# Redesigning a minibinder against the terminal strand and first helix of HypA

The surface covered here combines the edge of a β-strand near the target's C-terminus, the greasy and polar faces of its first helix, and part of a second helix. It belongs to the hydrogenase maturation factor HypA from an unclassified Mycoplasmatota, a member of a family known for helping deliver nickel to hydrogenases. Every structure and every verdict below is computed; nothing has been measured.

Target, HypA: MHELGLVIQIVRQVESYMVENNLSKVEKIVLQVGKLSEVYPKYLKDVYPIAVEGTKLQDTILEVEETAGIGKCESCGFVYDLTENNNVCPLCEENKFSIISGREFLIKELHAY

Starting binder, 93 residues: KIIPLHQPIYDFFLDDDDFDENGPMPLYQSSEDPNNFSYKKIGTLKYDSDKKELYFESENGERKSISELSSKGDQIDEDYPRIRKIRKKMANQ

Modelled complex:
């Protein structure tokens, strides 16, 4: 399960940010995860409590914002939601596309006091 | 206070559900583009029980010390005990 390694890195990056910016407490971490990334929010949320146990982030809330997977049909150029349409263009039924967005994975923001 | 970061996720260990807390760990390098996340395996983190130290084995089988992996080498040394502890906890669930 690679989400454990991702969470450990997120925790480390947030802890480093806290030190570098003299933050004493982070209440919430907000991640942005695209539906076309190979990252699964459920697994992130499952491993997060174990990963933060005994750290400065033990009481920190993890929030995950999912973004849609948007593609462009290679045949007709129509822009559509890939997951809602099973990778098939709703206009011309072509199953070839280029990805426009939805591969995001990042730390969007922190809520700190 | 809300602090916008938009920070990519750099270098991470993949851990599996197997209960070998001392087993090798694939090391992945992630992209620095937060809007186009990707990662690739660059080698395997292994533990030398005789020297009681971590080392990195590249995809070509070359053995390297953790310090050769970049400025992140020291963080890998700190992350390994955390991951082992978590693997052990998951094994007991």
């Amino acid at each position: 399960m690679h989400e454990l390694g991702l969470v450990i890195q997120i925790v480390r990056q947030v802890e480093s940010y806290m030190v570098e910016n003299n933050l004493s407490k982070v209440e919430k971490i907000v991640l942005q995860v695209g539906k076309l990334s190979e990252v699964y929010p459920k697994y992130l949320k499952d491993v997060y409590p174990i990963a933060v146990e005994g750290t400065k982030l033990q009481d920190t809330i993890l929030e995950v914002e999912e973004t849609a997977g948007i593609g462009k049909c290679e045949s007709c150029g129509f822009v559509y939601d890939l997951t809602e349409n099973n990778n098939v263009c709703p206009l011309c039924e072509e199953n070839k596309f280029s990805i426009i967005s939805g591969r995001e994975f990042l730390i969007k923001e922190l809520h700190a006091y | 206070k809300i602090i916008p970061l938009h920070q990519p996720i750099y270098d991470f260990f993949l851990d599996d559900d197997d209960f070998d807390e001392n087993g090798p760990m694939p090391l992945y390098q992630s992209s620095e583009d937060p809007n186009n996340f990707s990662y690739k395996k660059i080698g395997t983190l292994k533990y030398d029980s005789d020297k009681k130290e971590l080392y990195f084995e590249s995809e070509n089988g070359e053995r390297k010390s953790i310090s050769e992996l970049s400025s992140k080498g020291d963080q890998i040394d700190e992350d390994y005990p955390r991951i082992r502890k978590i693997r052990k906890k998951m094994a007991n669930q």

In the starting model, the binder's first strand (K1 to I3) and the loop after it run along target residues I107 to A112, joined by backbone hydrogen bonds. Binder F12 and F13 meet the target's N-terminal segment, F37 lies by V39 and F105, and a long C-terminal helix faces target R12, L4, I8 and I50. Each round is compared with the running best, which changes only when a variant surpasses it.

## 1. Round one: Q7M

The swap falls in the binder loop after the first strand, and it is predicted to be advantageous. Q7 meets the target only through a backbone hydrogen bond to I107. M7 keeps that bond and adds side-chain contact with target Q13 and I107. A plausible reason is that a flexible, nonpolar side chain suits I107 better than an amide does. Q7M is carried forward.

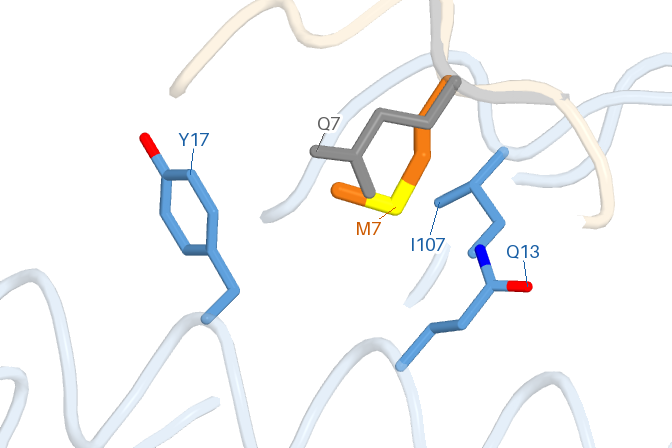
Close-up of Q7M, with the old side chain gray, the new one orange, and target residues Q13, Y17 and I107 blue. Each close-up shows one of several predicted models, with close polar atoms joined by dashes; the text goes by what most predictions agree on, which may be fewer bonds.

## 2. Round two: I83K with I86P

Both swaps lie in the binder's C-terminal helix. Together they are predicted to be severely damaging, and the running best stands. Beforehand, I86 nestles among target L4, I8, I50 and A51, while I83 only grazes L4 and I8. Afterward, the model places neither new residue with confidence. Proline commonly disrupts helices and lysine brings charge toward a greasy patch, so either could contribute; the pair cannot be separated.

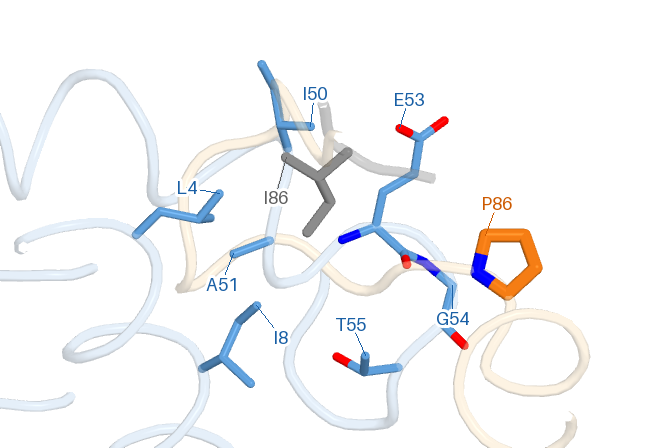
Close-up of I86P, the variant laid onto the earlier design's pose, near target residues L4, I8, I50 and A51.

## 3. Round three: I3V with F37T

One swap trims a residue in the first strand; the other replaces an aromatic residue in a loop. The calculation strongly disfavors the pair, which is not kept. V3 retains its backbone bond to target L110 and its contact with Y17 but loses L23. T37 gives up L6, V39, F105 and the backbone bond to R103, touching only R103's side chain. Nearby, binder P34 also loses its contacts with F105 and L106. The likely inference is that small side chains fill these greasy sites poorly, though the shares of blame remain unknown.

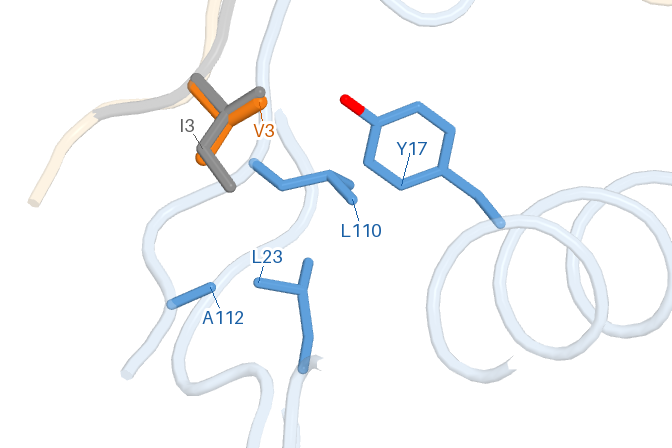
Close-up of I3V, with target residues Y17, L23, L110 and A112.

## 4. Round four: M7F

Position 7 is revisited, now with an aromatic ring in place of methionine. The result is a large predicted loss, so M7 stays. F7 still touches target I107 and keeps the backbone bond there, but it exchanges Q13 for Y17. Elsewhere, binder Y10 loses its contact with Q13, H6 loses L106, and Q75 loses its hydrogen bond to Q9, while I9 gains L106 and I107. The bulkier, more rigid ring may fit this loop less well, yet the altered contacts do not fully account for so large a drop.

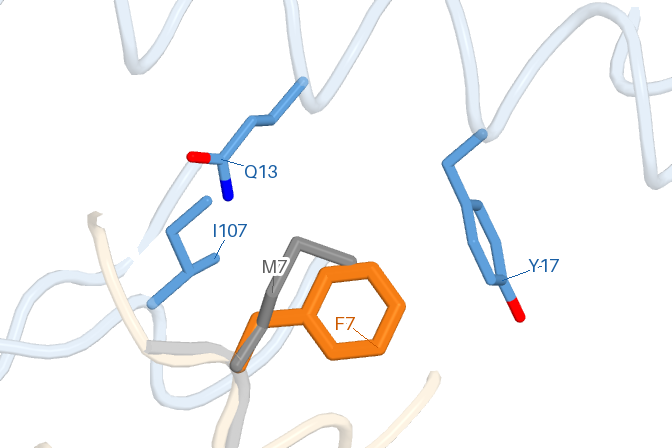
Close-up of M7F, with target residues Q13, Y17 and I107.

## 5. Round five: P34H

P34 sits in a binder loop, where it shares a backbone hydrogen bond with target F105 and rests against L106. Replacing it with histidine is far less likely to bind, by the model, and the swap is dropped. H34 has no steady contact with the target, and the backbone of binder Y10 loses its bond to Q9. A polar ring is probably a poorer partner for L106 than proline, but that alone hardly explains the loss of the whole local attachment.

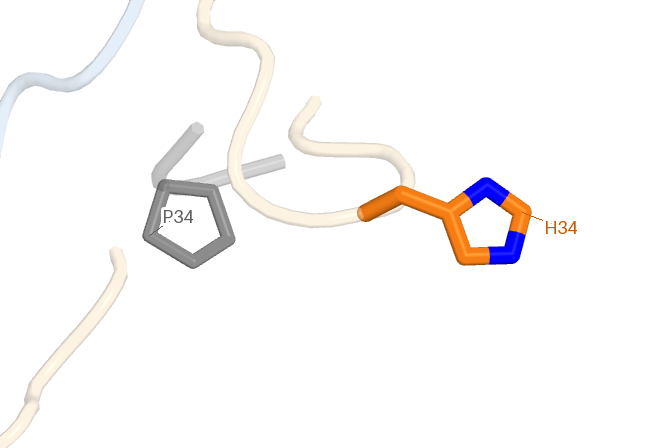
Close-up of P34H, the old binder laid onto the new pose, with no target residue close enough to be drawn.

## 6. Round six: I2L

In the first strand, I2 lies against target E109 and H111. Exchanging it for leucine is tolerated, with no clear predicted change, and the running best keeps isoleucine. L2 touches the same target residues. The two side chains are equally greasy and similar in size, which probably explains the near tie.

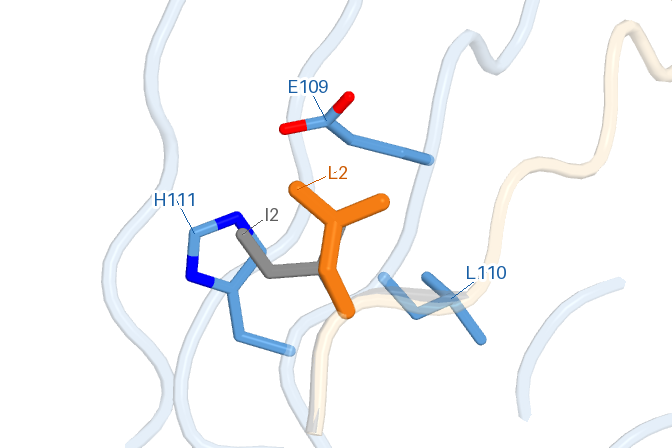
Close-up of I2L, with target residues E109, L110 and H111.

## 7. Round seven: L5K

L5 follows the first strand, resting on target Y17 and L110 while its backbone bonds to K108. Lysine here is predicted to be damaging, and leucine remains. K5 holds on to Y17 and the backbone bond but loses L110. The disturbance spreads: binder H6 loses its backbone bonds to I107 and K108, and the backbone of Y10 loses its bond to Q13. A charged side chain is likely a poor match for a site lined by leucine and tyrosine.

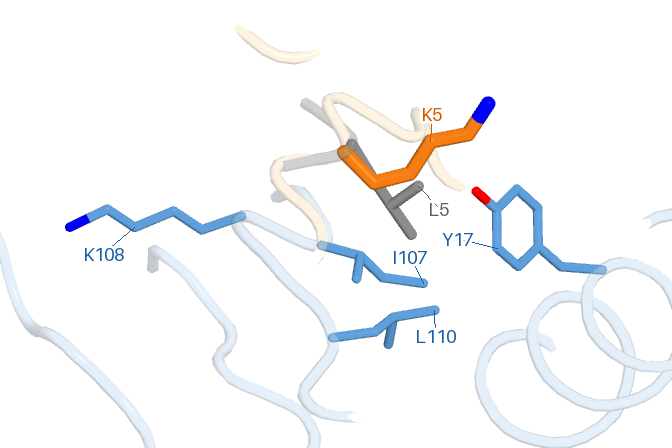
Close-up of L5K, with target residues Y17, I107, K108 and L110.

## 8. Round eight: I9L

This loop residue touches target Q9, I10 and F105. Its exchange for leucine is less likely to bind, by the model, so isoleucine is retained. L9 keeps I10 and F105 but releases Q9. Binder Y10 picks up contact with Q9, while Q75 loses its hydrogen bond to that same residue. Since both side chains are nonpolar and alike in size, the difference presumably lies in branching and fit rather than greasiness.

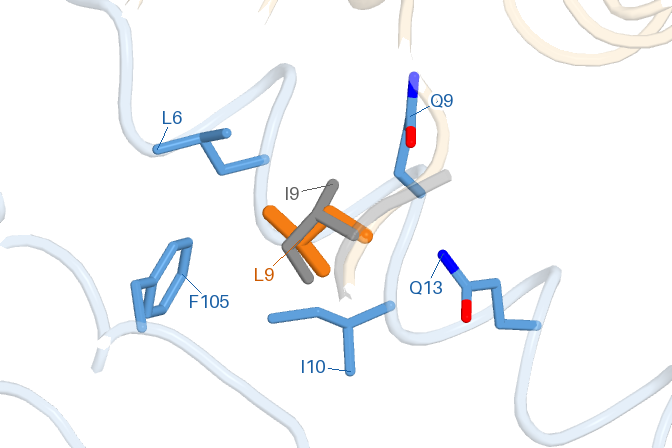
Close-up of I9L, with target residues L6, Q9, I10, Q13 and F105.

## 9. Round nine: Y10F with L69F

Y10 is a loop residue whose backbone bonds to target Q9 and Q13 and whose side chain touches Q13; L69 lies in another loop, away from the target. The combination is favored by the calculation and becomes the running best. F10 keeps every contact Y10 had, and F69, like L69, has no steady one. The interface therefore does not explain the predicted gain, nor does it show which swap matters.

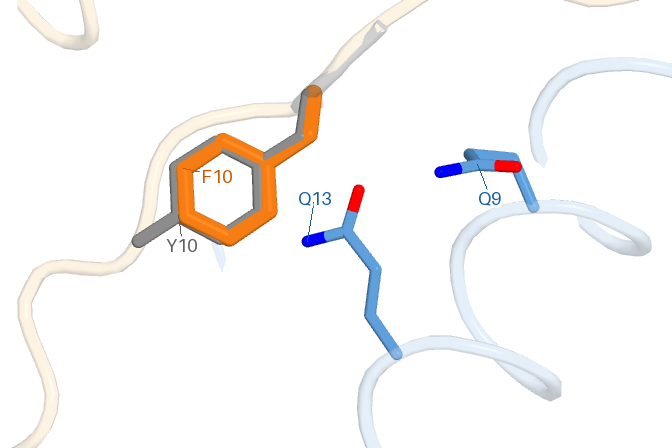
Close-up of Y10F, with target residues Q9 and Q13.

## 10. Round ten: H6R with Q75E

H6 belongs to the loop running beside the target's terminal strand, and Q75 to the helix near R12. Changing both yields a predicted loss, and neither is adopted. R6 keeps the backbone bonds to I107 and K108 and gains a hydrogen bond to Q32, but loses L106. E75 gives up its side-chain contact with R12 and the hydrogen bond to Q9, gaining only a backbone bond to R12. Arginine's charge may sit less comfortably near L106, though the paired design leaves this open.

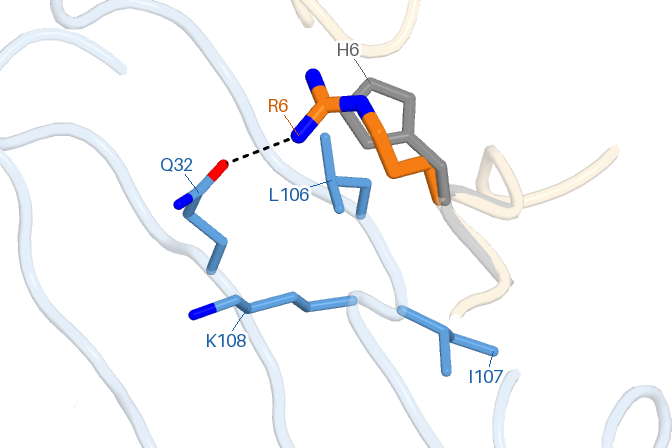
Close-up of H6R, with target residues Q32, L106, I107 and K108.

## 11. Round eleven: R87E

R87, on the C-terminal helix, has no steady contact with the target in the running best. Reversing its charge is disfavored by the calculation, and arginine stays. E87 merely grazes target L4. Elsewhere, binder R82 gains a salt bridge with E15 and I9 gains I107, while H6 loses L106. This mixed exchange offers no clear reason for the result.

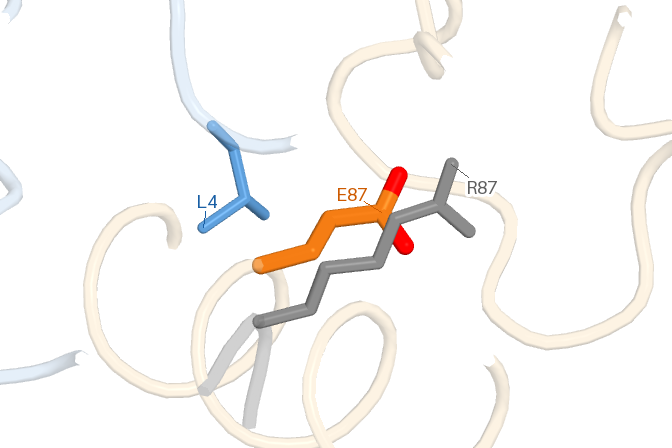
Close-up of R87E, with target residue L4.

## 12. Round twelve: P81F

P81 also lies in the C-terminal helix, out of reach of the target. Its replacement by phenylalanine is more likely to bind, by the model, and is carried forward. F81 makes no steady contact either; instead, the side chain of binder D15 gains hydrogen bonds to the backbone of L4 and G5. Because proline fits poorly within helices, the benefit may come from a better-formed helix, an inference the contacts cannot confirm.

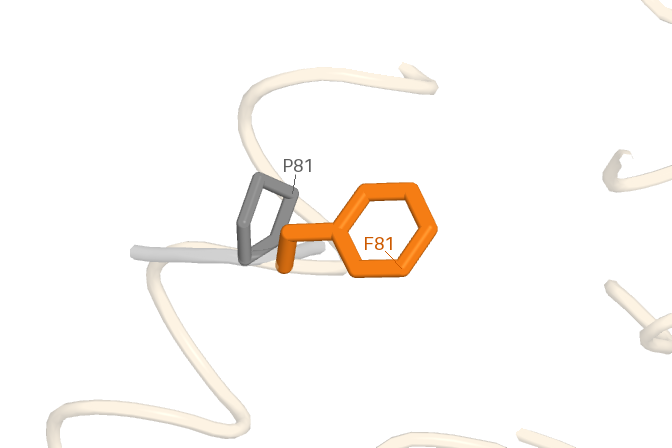
Close-up of P81F, with no target residue close enough to be drawn.

## 13. Round thirteen: H6R with Q75E

The pair from round ten returns, this time in the background containing F81. It is again predicted to be damaging, and the running best is unchanged. R6 now keeps L106 as well as its backbone bonds, and still gains Q32; E75 stays against R12. The losses appear elsewhere, where F13 leaves G5 and D15 leaves L4, although M7 gains Y17 and D16 gains L4. Lost contact with L106 cannot be the whole explanation, then, and the cause remains unclear.

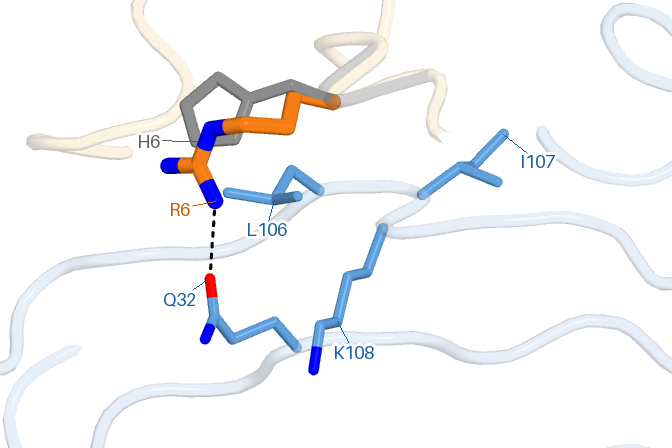
Close-up of H6R in the newer background, with target residues Q32, L106, I107 and K108.

## 14. Round fourteen: F10K with Q75E

Here a charged side chain replaces F10 while E75 is tried with a different partner. The pair is tolerated, ranking about level with the running best, which is kept. K10 preserves the backbone bonds to target Q9 and Q13 and adds side-chain contact with Q13; E75 still touches R12. Binder F13 loses G5, and D15 loses L4. Lysine is probably acceptable because its surroundings are polar.

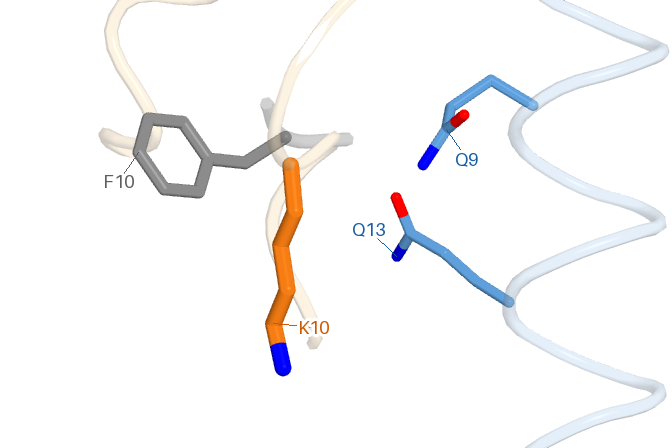
Close-up of F10K, tested with Q75E, with target residues Q9 and Q13.

## 15. Round fifteen: F10K

Alone, the lysine swap gives no clear predicted change, and F10 remains. K10 makes the same contacts as in the previous round, and the losses at F13 and D15 recur. In partial exchange, D15's side chain bonds to the backbone of M1, Y39 bonds to H2, and the backbone of Q75 bonds to R12. The similar verdicts with and without E75 suggest that Q75E matters little beside K10.

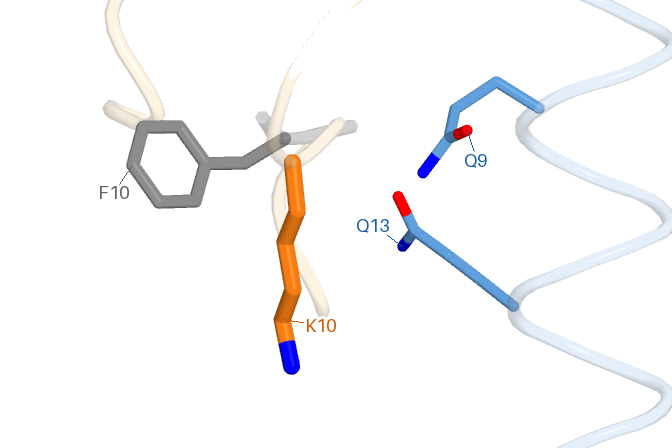
Close-up of F10K tested alone, with target residues Q9 and Q13.

## 16. Round sixteen: F37M with D79K

F37 touches target L6, V39 and F105, while D79, on the helix, forms a salt bridge with R12. Replacing both is predicted to be severely damaging, and neither is kept. M37 holds F105 and the backbone bond to R103 but loses L6 and V39. K79 gains a hydrogen bond to Q9 yet places like charge near R12. That repulsion is a likely contributor, as is the lost aromatic contact, but their effects are not isolated.

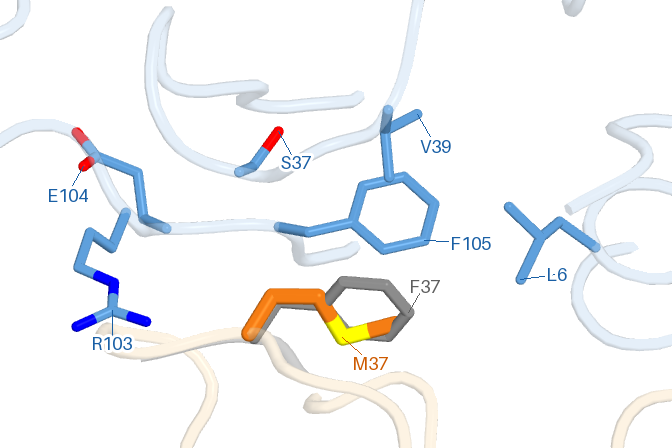
Close-up of F37M, with target residues L6, S37, V39, R103, E104 and F105.

## The final design

The overall best carries Q7M, Y10F, L69F and P81F, and is predicted to be a far stronger candidate than the starting binder.

Final binder: KIIPLHMPIFDFFLDDDDFDENGPMPLYQSSEDPNNFSYKKIGTLKYDSDKKELYFESENGERKSISEFSSKGDQIDEDYFRIRKIRKKMANQ

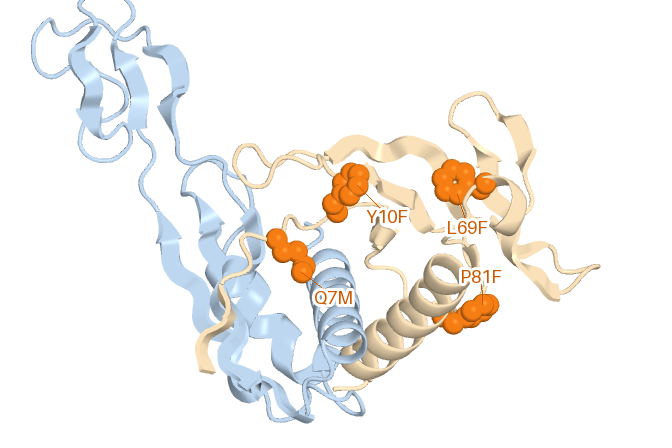
The whole final complex, target pale blue and binder pale orange, with side chains that differ from the start shown as orange spheres.

## What this surface asks of a binder

The predictions favor a nonpolar first strand and following loop against the target's terminal strand. Position 2 accepts isoleucine or leucine, position 5 prefers leucine to lysine, and position 9 prefers isoleucine to leucine. At position 7, methionine outranks both glutamine and phenylalanine, so greasiness helps only when the shape also suits. Position 10 is more permissive, with phenylalanine and lysine ranking alike.

Proline at position 34 is strongly preferred to histidine. Phenylalanine at position 37 looks valuable, since both variants lacking it fare far worse, though each carried a second swap. On the helix, I86 offers a greasy side chain to L4 and I50, while E78 and D79 answer the positive charge of R12 and K89 pairs with E53. Keeping acids opposite R12 is sensible, but the harm from D79K is not isolated.

The predictions advise against glutamate at position 87, proline at 81, and the combination of H6R with Q75E; the latter's milder showing beside K10 casts more suspicion on H6R without proving it. Finally, P81F shows that a residue beyond the target's reach can still matter to the predicted outcome.